Biochemist: The target is a 2Fe-2S ferredoxin from Cytophagales: MPKITIKNLNNQEVDLYDPNKSVLQHLGEAYIDWMQACGGKGRCTTCAMVVHNGTQYLNVLTAAEEKFKNLGRLNSNQRLACQCVASGDIVISTPEKYQLPHVNYSDN

The starting antibody Fv is: VH: QVQLKESGPGLVAPSQSLSITCTVSGLSLTRINVNWVRQPPGKGLEWLGMIFRNGKIAYNSTLKSRLSISKDNSKSQIFLKMNSLQTIDDARYYCVRGDNVNFRLAYWGQGTLVTVSA VL: QAVVTQESALTTSPGETVTLTCRSSTGAIEETHLMNWVQEKPDHLFTGLIGATESRIPGVPARFSGSLIGDKAALTITGAQTEDEAIYFCALGHKGVHVFGGGTKLTVL

Computed backbone of the complex, before any changes:
């Protein structure tokens, strides 16, 4: 079973059990708090994730991601968790800008 | 199906402490954030604080010295305590929870009226 | 300490589109502020409408939408109905702290 490893949450692992659900949906169902101001609809960048490993297992950039990349609001090492479906293991982190105050992030 | 119900003392003497209990049915407190909000008679809303699903707490900074929020997950209860009440603390007090996105002020209890008698 | 400002009152008619706004004294409202909109109806009935700026609470009619317009947050009611006559509060969120606006009384005539 593919898994998400969240580097800056002490390498916490989340199973990618449904190939039809987004990375953001898997995080939510595993009770991992992740910012999503637009509700996961690709209208904002707050669900951004830094992808450290496994980019080849993510779908191609969506139109929403291309728009934010062209606007300079999505970095080359970032994807929108709401726009991504993963077919293999990925390693991600929460960007510092979108970190939540009640969550204890790690330095790894 | 999920309900929140506030239970409080109704009448409190000046300089005394307020204790209010929010009972949540149909949902585990380990999965939600719960806010406390008040509305003085004929006035707007004031956010008092939030207890996060992991037990961390955020307080309104102007009231922090007088407030204590806690919970008991096994009883599905959240507690608000406020010290040194004065007539300016007259209000209807509400507990408010999110849905599947815990930062939303989605579902409100009916509120409990607290009057500080002179 | 943010001060959150709303129109004190607005009047609309059934079927019309009305937009309520919410402004912060500390600057432009951004996506990370996770704005909430809440409706108060008579006898202290509070209902969440919008959270996280634009996310509609389940069960809320589709005529309610939330957005950012310029440096403000907005609640738009497209095709207002007589039952939408209420007081509407916005809440500015930042790092787990909320600040409410003063509320807008919406009259539907």
């Amino acid at each position: 079973m593919p898994k998400i490893t969240i580097k800056n949450l002490n390498n916490q692992e989340v199973d990618l059990y449904d190939p039809n659900k987004s990375v953001l949906q898997h995080l939510g169902e595993a009770y991992i708090d992740w910012m999503q101001a637009c509700g996961g609809k690709g209208r904002c960048t707050t669900c951004a994730m830094v992808v450290h490993n496994g980019t080849q297992y993510l779908n191609v950039l969506t139109a929403a991601e291309e728009k934010f990349k062209n606007l300079g609001r999505l970095n080359s090492n970032q994807r929108l968790a709401c726009q991504c479906v993963a077919s293999g293991d990925i390693v991600i982190s929460t960007p510092e800008k979108y970190q939540l105050p009640h969550v204890n992030y790690s330095d790894n | 199906q999920v309900q929140l119900k506030e239970s409080g003392p109704g009448l409190v003497a000046p300089s005394q402490s307020l204790s209010i209990t929010c009972t949540v049915s149909g949902l585990s407190l380990t999965r939600i954030n719960v806010n406390w909000v008040r509305q003085p008679p004929g006035k707007g809303l004031e956010w008092l604080g939030m207890i996060f699903r992991n037990g961390k707490i955020a307080y309104n900074s102007t009231l922090k010295s007088r407030l204590s929020i806690s919970k008991d997950n096994s009883k599905s209860q959240i507690f608000l305590k406020m010290n040194s009440l004065q007539t300016i603390d007259d209000a209807r007090y509400y507990c408010v929870r999110g849905d599947n996105v815990n930062f939303r002020l989605a579902y409100w209890g009916q509120g409990t009226l607290v009057t500080v008698s002179a | 300490q943010a001060v959150v400002t709303q129109e004190s009152a607005l009047t609309t008619s059934p079927g019309e589109t009305v937009t309520l706004t919410c402004r912060s004294s500390t600057g432009a409202i951004e996506e990370t502020h996770l704005m909430n909109w809440v409706q108060e109806k008579p006898d202290h009935l509070f209902t969440g409408l919008i959270g996280a700026t634009e996310s509609r609470i389940p069960g809320v009619p589709a005529r309610f939408s939330g957005s950012l317009i310029g440096d403000k947050a907005a609640l738009t009611i497209t095709g207002a109905q007589t039952e939408d006559e209420a007081i509407y509060f916005c809440a500015l969120g930042h790092k787990g702290v909320h600040v409410f606006g003063g509320g807008t009384k919406l009259t539907v005539l």

Structural biologist: Every structure and outcome we discuss is a computed prediction, with no experimental measurement behind it.

Biochemist: Numbering sequentially along each chain, the first candidate changes VH arginine 31 to lysine. The arginine lies against target Tyr31 and hydrogen-bonds to it. Does this improve or worsen predicted binding?

Structural biologist: Neither; it looks neutral. Lysine still touches Tyr31 but loses the hydrogen bond, which therefore seems dispensable. The starting design remains the current lead.

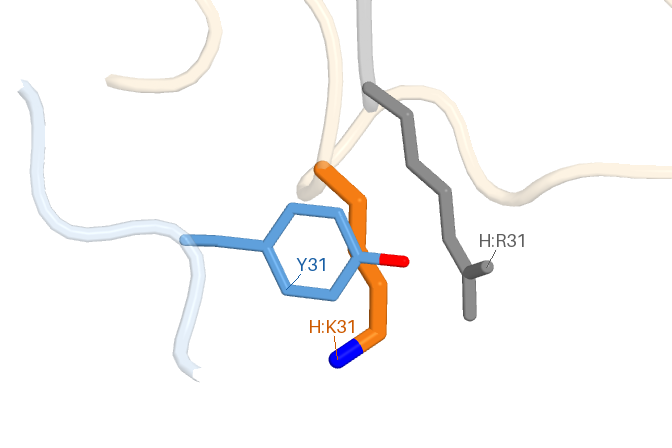
VH arginine 31 to lysine beside target Tyr31, with the old side chain gray, the new one orange and target residues blue. Here and below, any dashes link polar atoms that lie close in one sampled model; the discussion ignores those that don't recur across predictions.

Biochemist: VH Phe103 rests against target Leu100 and His102. Is phenylalanine 103 to arginine a predicted improvement or a regression?

Structural biologist: Neither; it performs on par and is not kept. Arginine finds no steady contact, and VH Val101 leaves target Gln36. However, VH Asn102 now touches target Met35 and hydrogen-bonds to the backbone of Trp34 and Gln36, which may compensate.

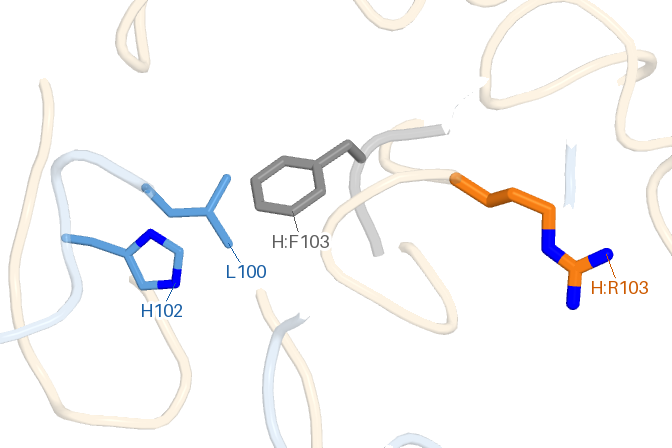
VH phenylalanine 103 to arginine, with target Leu100 and His102.

Biochemist: VL Ser55 grazes target Gly39. Does serine 55 to glycine leave modelled binding better or worse?

Structural biologist: About equal, so the current lead stays. Glycine makes no lasting contact, but there was probably little to lose.

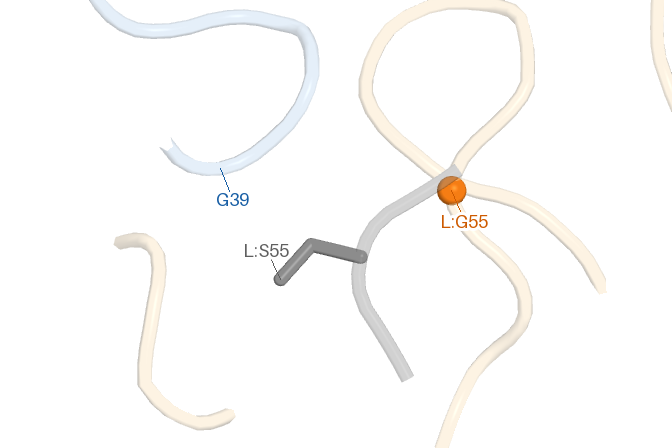
VL serine 55 to glycine, with target Gly39.

Biochemist: VL Lys95 lies against target Pro101. Is predicted binding diminished by lysine 95 to tryptophan?

Structural biologist: Yes, diminished. The tryptophan cannot be placed reliably, so the contacts offer no explanation.

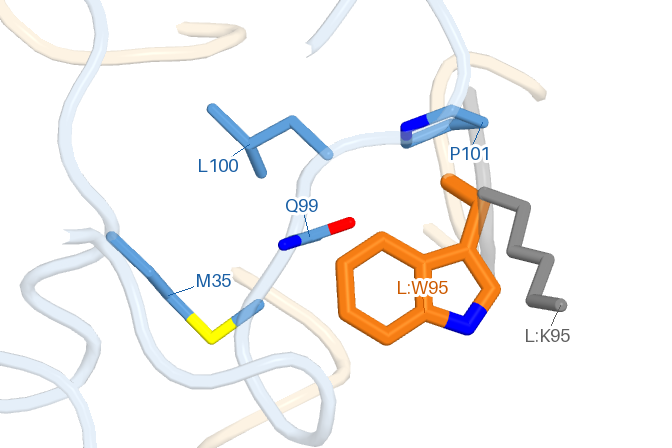
VL lysine 95 to tryptophan, with target Met35, Gln99, Leu100 and Pro101.

Biochemist: Next door in CDR-L3, VL Gly96 just brushes target Pro101. Does glycine 96 to aspartate weaken or strengthen the predicted association?

Structural biologist: It strengthens it greatly, and this candidate becomes the current lead. Aspartate nestles against target Pro101 and His102, hydrogen-bonding to the histidine's backbone and side chain. A carboxylate is a good hydrogen-bond acceptor, and it probably anchors this target loop where glycine has no side chain to offer.

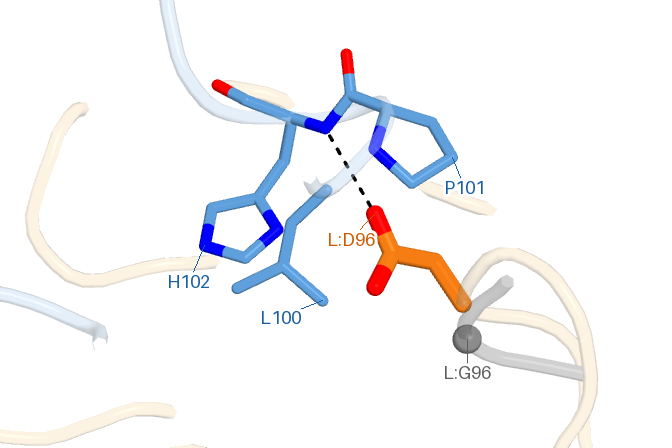
VL glycine 96 to aspartate, with target Leu100, Pro101 and His102.

Biochemist: In this lead, VH Val101 touches target Asp33 and Leu100. Does valine 101 to tryptophan improve or worsen computed binding?

Structural biologist: It worsens it sharply. Tryptophan keeps those neighbours and reaches target His102, but VL Glu31 loses target Cys44 and VL Thr32 loses target Tyr98. The bulky ring may shift how the whole Fv sits.

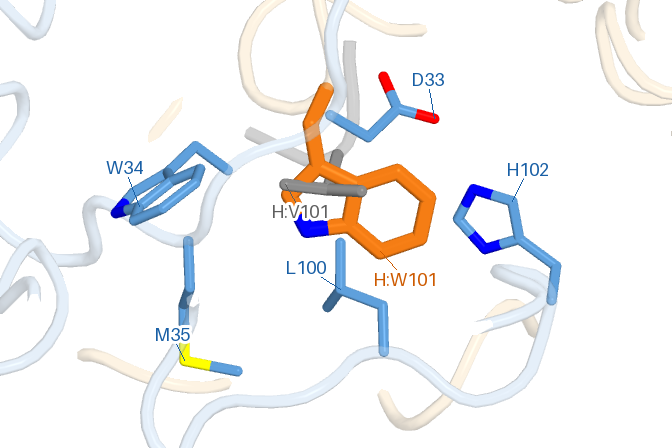
VH valine 101 to tryptophan, with target Asp33, Trp34, Met35, Leu100 and His102.

Biochemist: VL Asp96 touches target Pro101 and hydrogen-bonds to His102. Is aspartate 96 to asparagine an improvement or a regression?

Structural biologist: A large predicted regression. Asparagine retains only Pro101, although VH Lys56 gains a hydrogen bond to the target His102 backbone and VL Glu31 reaches target Thr46. Asparagine is nearly the same size as aspartate, so the charge or the extra acceptor oxygen likely matters.

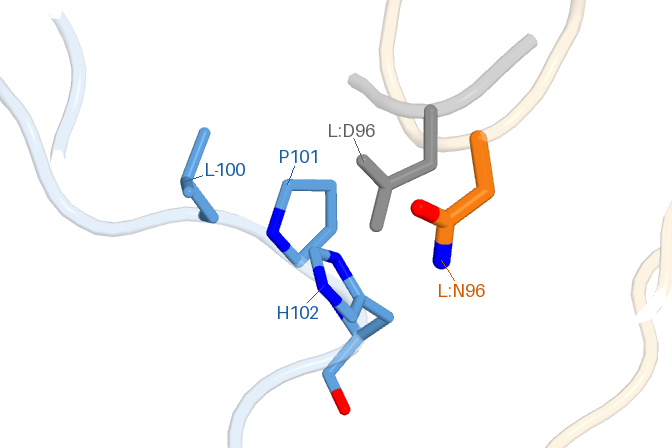
VL aspartate 96 to asparagine, with target Leu100, Pro101 and His102.

Biochemist: At the same spot beside target Pro101 and His102, does VL aspartate 96 to tryptophan leave expected binding better or worse?

Structural biologist: Far worse. Tryptophan leans on target Leu100 and Pro101 but gives up His102, and VL Lys95 also loses Pro101. Hydrophobic surface apparently cannot replace the hydrogen bonds.

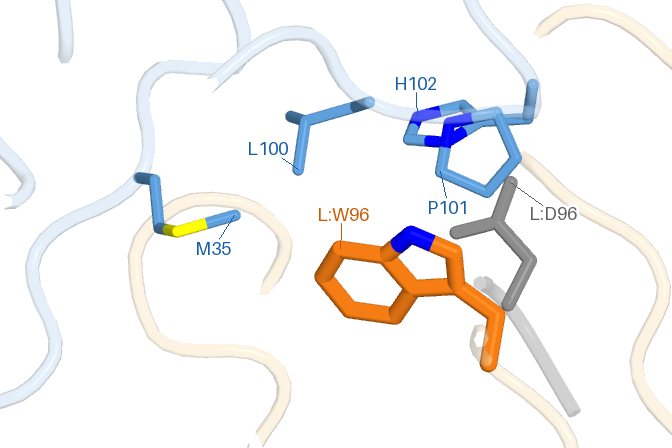
VL aspartate 96 to tryptophan, with target Met35, Leu100, Pro101 and His102.

Biochemist: VH Phe52 also sits against target His102. Is modelled binding diminished by phenylalanine 52 to tyrosine?

Structural biologist: Yes, it is. Tyrosine still touches His102, and VH Lys56 gains a hydrogen bond to that residue's backbone, but VL Asp96 loses its hold on the histidine entirely. The added hydroxyl seems to disturb how VH and VL share it.

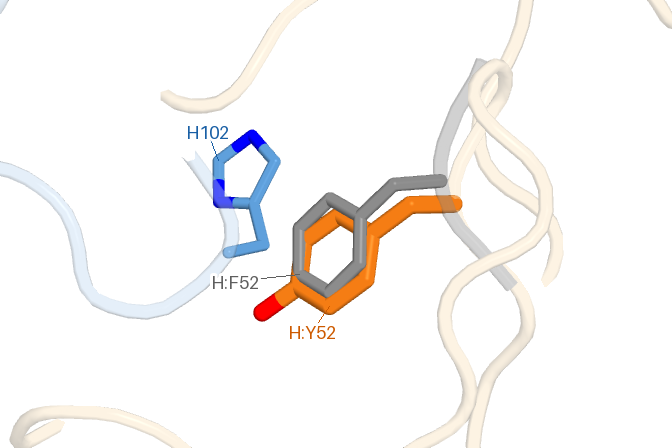
VH phenylalanine 52 to tyrosine, with target His102.

Biochemist: VH Arg53 lies against target Tyr31 and forms a salt bridge with Asp33. Does arginine 53 to phenylalanine weaken or strengthen the predicted association?

Structural biologist: It weakens it greatly. Phenylalanine only skims those residues, and losing the charge pairing is the likely cost.

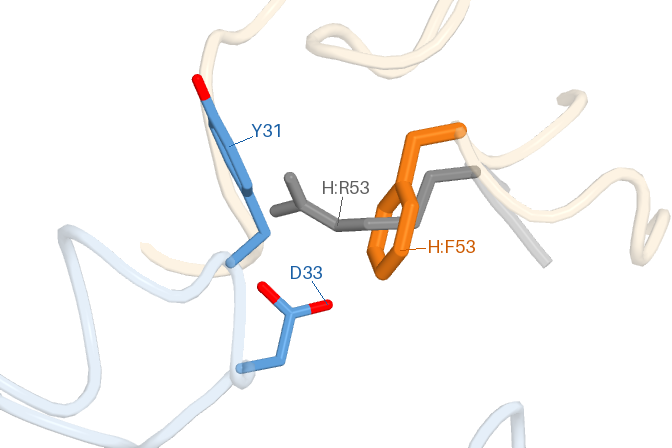
VH arginine 53 to phenylalanine, with target Tyr31 and Asp33.

Biochemist: VL Glu54 touches target Cys38 and forms a salt bridge with Arg43. Does glutamate 54 to glutamine improve or worsen computed binding?

Structural biologist: Neither; it looks neutral, and the current lead stands. Glutamine keeps Cys38 without the salt bridge, while VL Leu34 loses target Met35. This bridge appears to contribute little, perhaps because water competes for its charges.

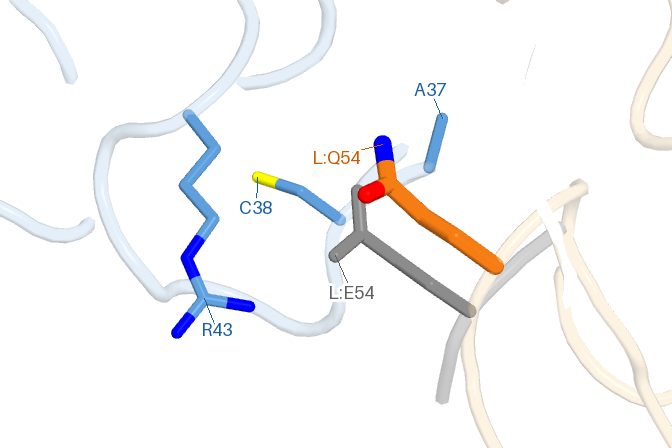
VL glutamate 54 to glutamine, with target Ala37, Cys38 and Arg43.

Biochemist: In the current lead, VL Ser55 hydrogen-bonds to the backbone of target Gly39. Is serine 55 to asparagine an improvement or a regression?

Structural biologist: A predicted improvement, and the mutation joins VL Asp96 in the current lead. Asparagine hydrogen-bonds to the target backbone at both Ala37 and Gly39. Its longer amide side chain probably spans a stretch of loop that serine and glycine cannot.

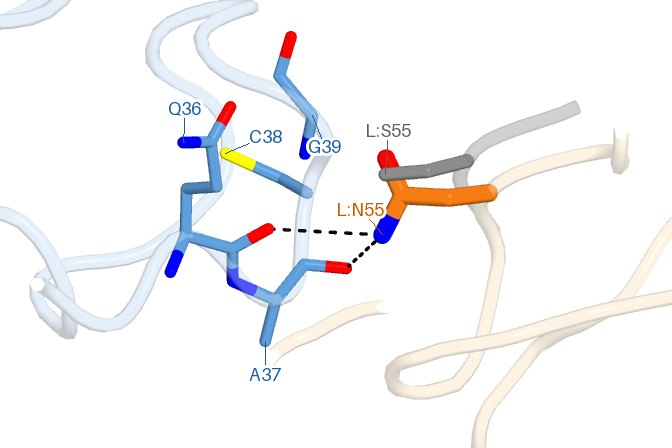
VL serine 55 to asparagine, with target Gln36, Ala37, Cys38 and Gly39.

Biochemist: VL Asp96 still holds target Pro101 and His102. Does aspartate 96 to serine leave predicted binding better or worse than this lead's?

Structural biologist: Much worse. Serine scarcely reaches either residue. Its short, uncharged side chain seems unable to reproduce the carboxylate's hydrogen bonds.

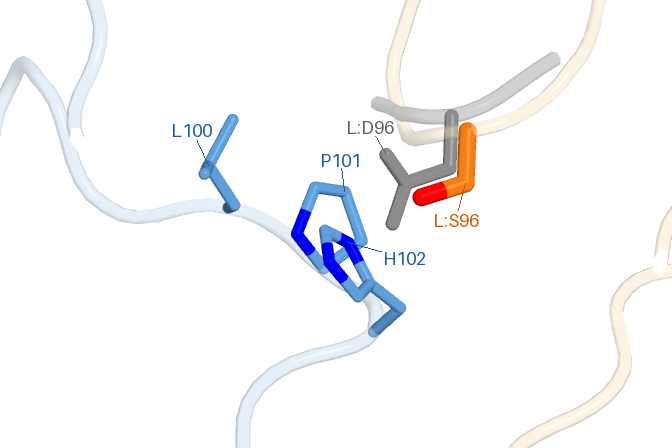
VL aspartate 96 to serine, with target Leu100, Pro101 and His102.

Biochemist: Back to the ring against target His102: is expected binding diminished by VH phenylalanine 52 to glutamine?

Structural biologist: Yes, severely. The glutamine's placement is uncertain, so its contacts cannot be read. Losing an aromatic face against the histidine is only a plausible explanation.

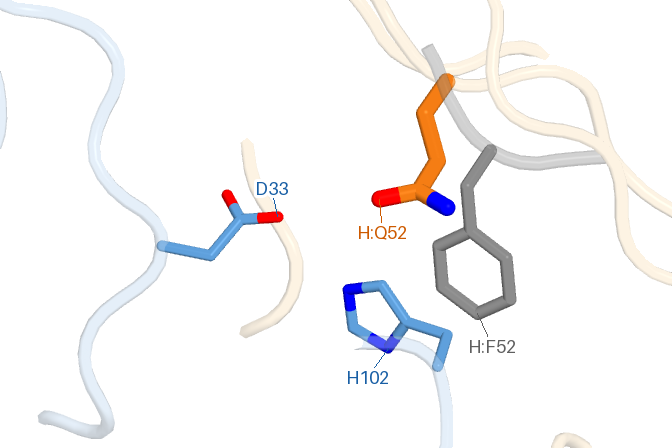
VH phenylalanine 52 to glutamine, with target Asp33 and His102.

Biochemist: Does VL aspartate 96 to glutamate, again at the contact with target Pro101 and His102, weaken or strengthen the modelled association?

Structural biologist: It weakens it. Glutamate makes the same contacts, hydrogen bonds included, so they do not explain the drop. Keeping the carboxylate may soften the loss compared with the other replacements, while the extra methylene may add strain or flexibility.

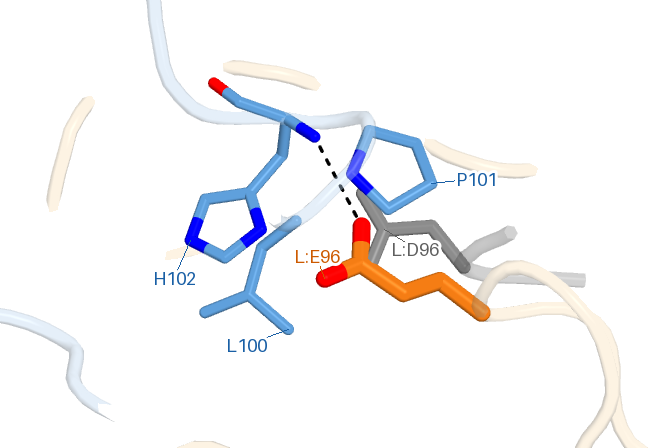
VL aspartate 96 to glutamate, with target Leu100, Pro101 and His102.

Biochemist: In this lead, VH Arg53 touches target Tyr31, hydrogen-bonds to its backbone and pairs with Asp33. Does arginine 53 to phenylalanine improve or worsen predicted binding here?

Structural biologist: It worsens it greatly again. Phenylalanine merely grazes Asp33. The VH Val101 backbone gains a hydrogen bond to that aspartate, but VL Ala52 loses target Ala37. A similar result in both backgrounds suggests that arginine's polar contacts matter.

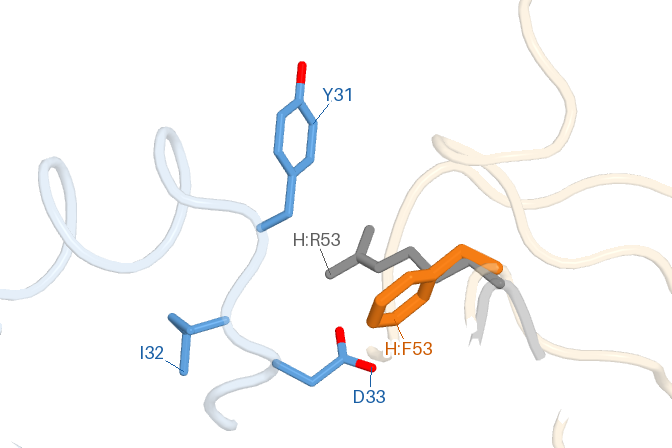
VH arginine 53 to phenylalanine, with target Tyr31, Ile32 and Asp33.

Biochemist: Which candidate comes out best overall?

Structural biologist: The one combining VL glycine 96 to aspartate with VL serine 55 to asparagine. It is predicted to bind far better than the start, and its interface is modelled with confidence. Its sequence is: VH: QVQLKESGPGLVAPSQSLSITCTVSGLSLTRINVNWVRQPPGKGLEWLGMIFRNGKIAYNSTLKSRLSISKDNSKSQIFLKMNSLQTIDDARYYCVRGDNVNFRLAYWGQGTLVTVSA VL: QAVVTQESALTTSPGETVTLTCRSSTGAIEETHLMNWVQEKPDHLFTGLIGATENRIPGVPARFSGSLIGDKAALTITGAQTEDEAIYFCALGHKDVHVFGGGTKLTVL

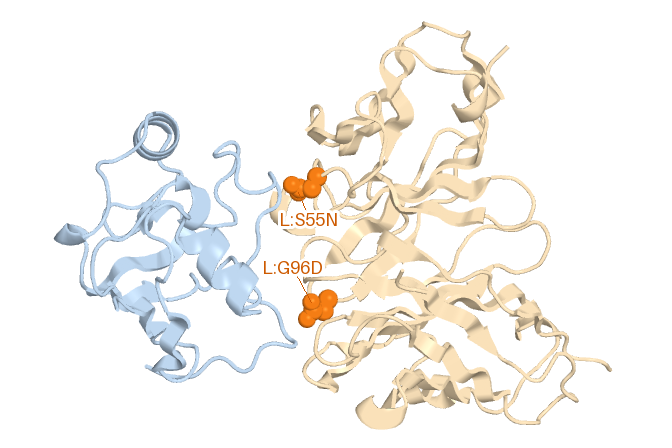
The final complex, with the target pale blue, the binder pale orange and the changed side chains, VL Asn55 and Asp96, as orange spheres.

Biochemist: So what does this target want from a binder?

Structural biologist: The site is made of loops, and the predictions favor side chains sized to hydrogen-bond with their exposed backbone. Around target His102, they favor aspartate at VL 96, where both charge and length seem to count, and phenylalanine at VH 52. They also favor arginine at VH 53 against target Tyr31 and Asp33, and asparagine at VL 55 along target Ala37 and Gly39.

They tolerate lysine at VH 31, arginine at VH 103 and glutamine at VL 54, so not every hydrogen bond or salt bridge appears equally valuable. They argue against tryptophan at VH 101, VL 95 or VL 96, against trading VH Arg53 for phenylalanine, and against even an added hydroxyl at VH 52, which appears to cost VL Asp96 its hold on target His102.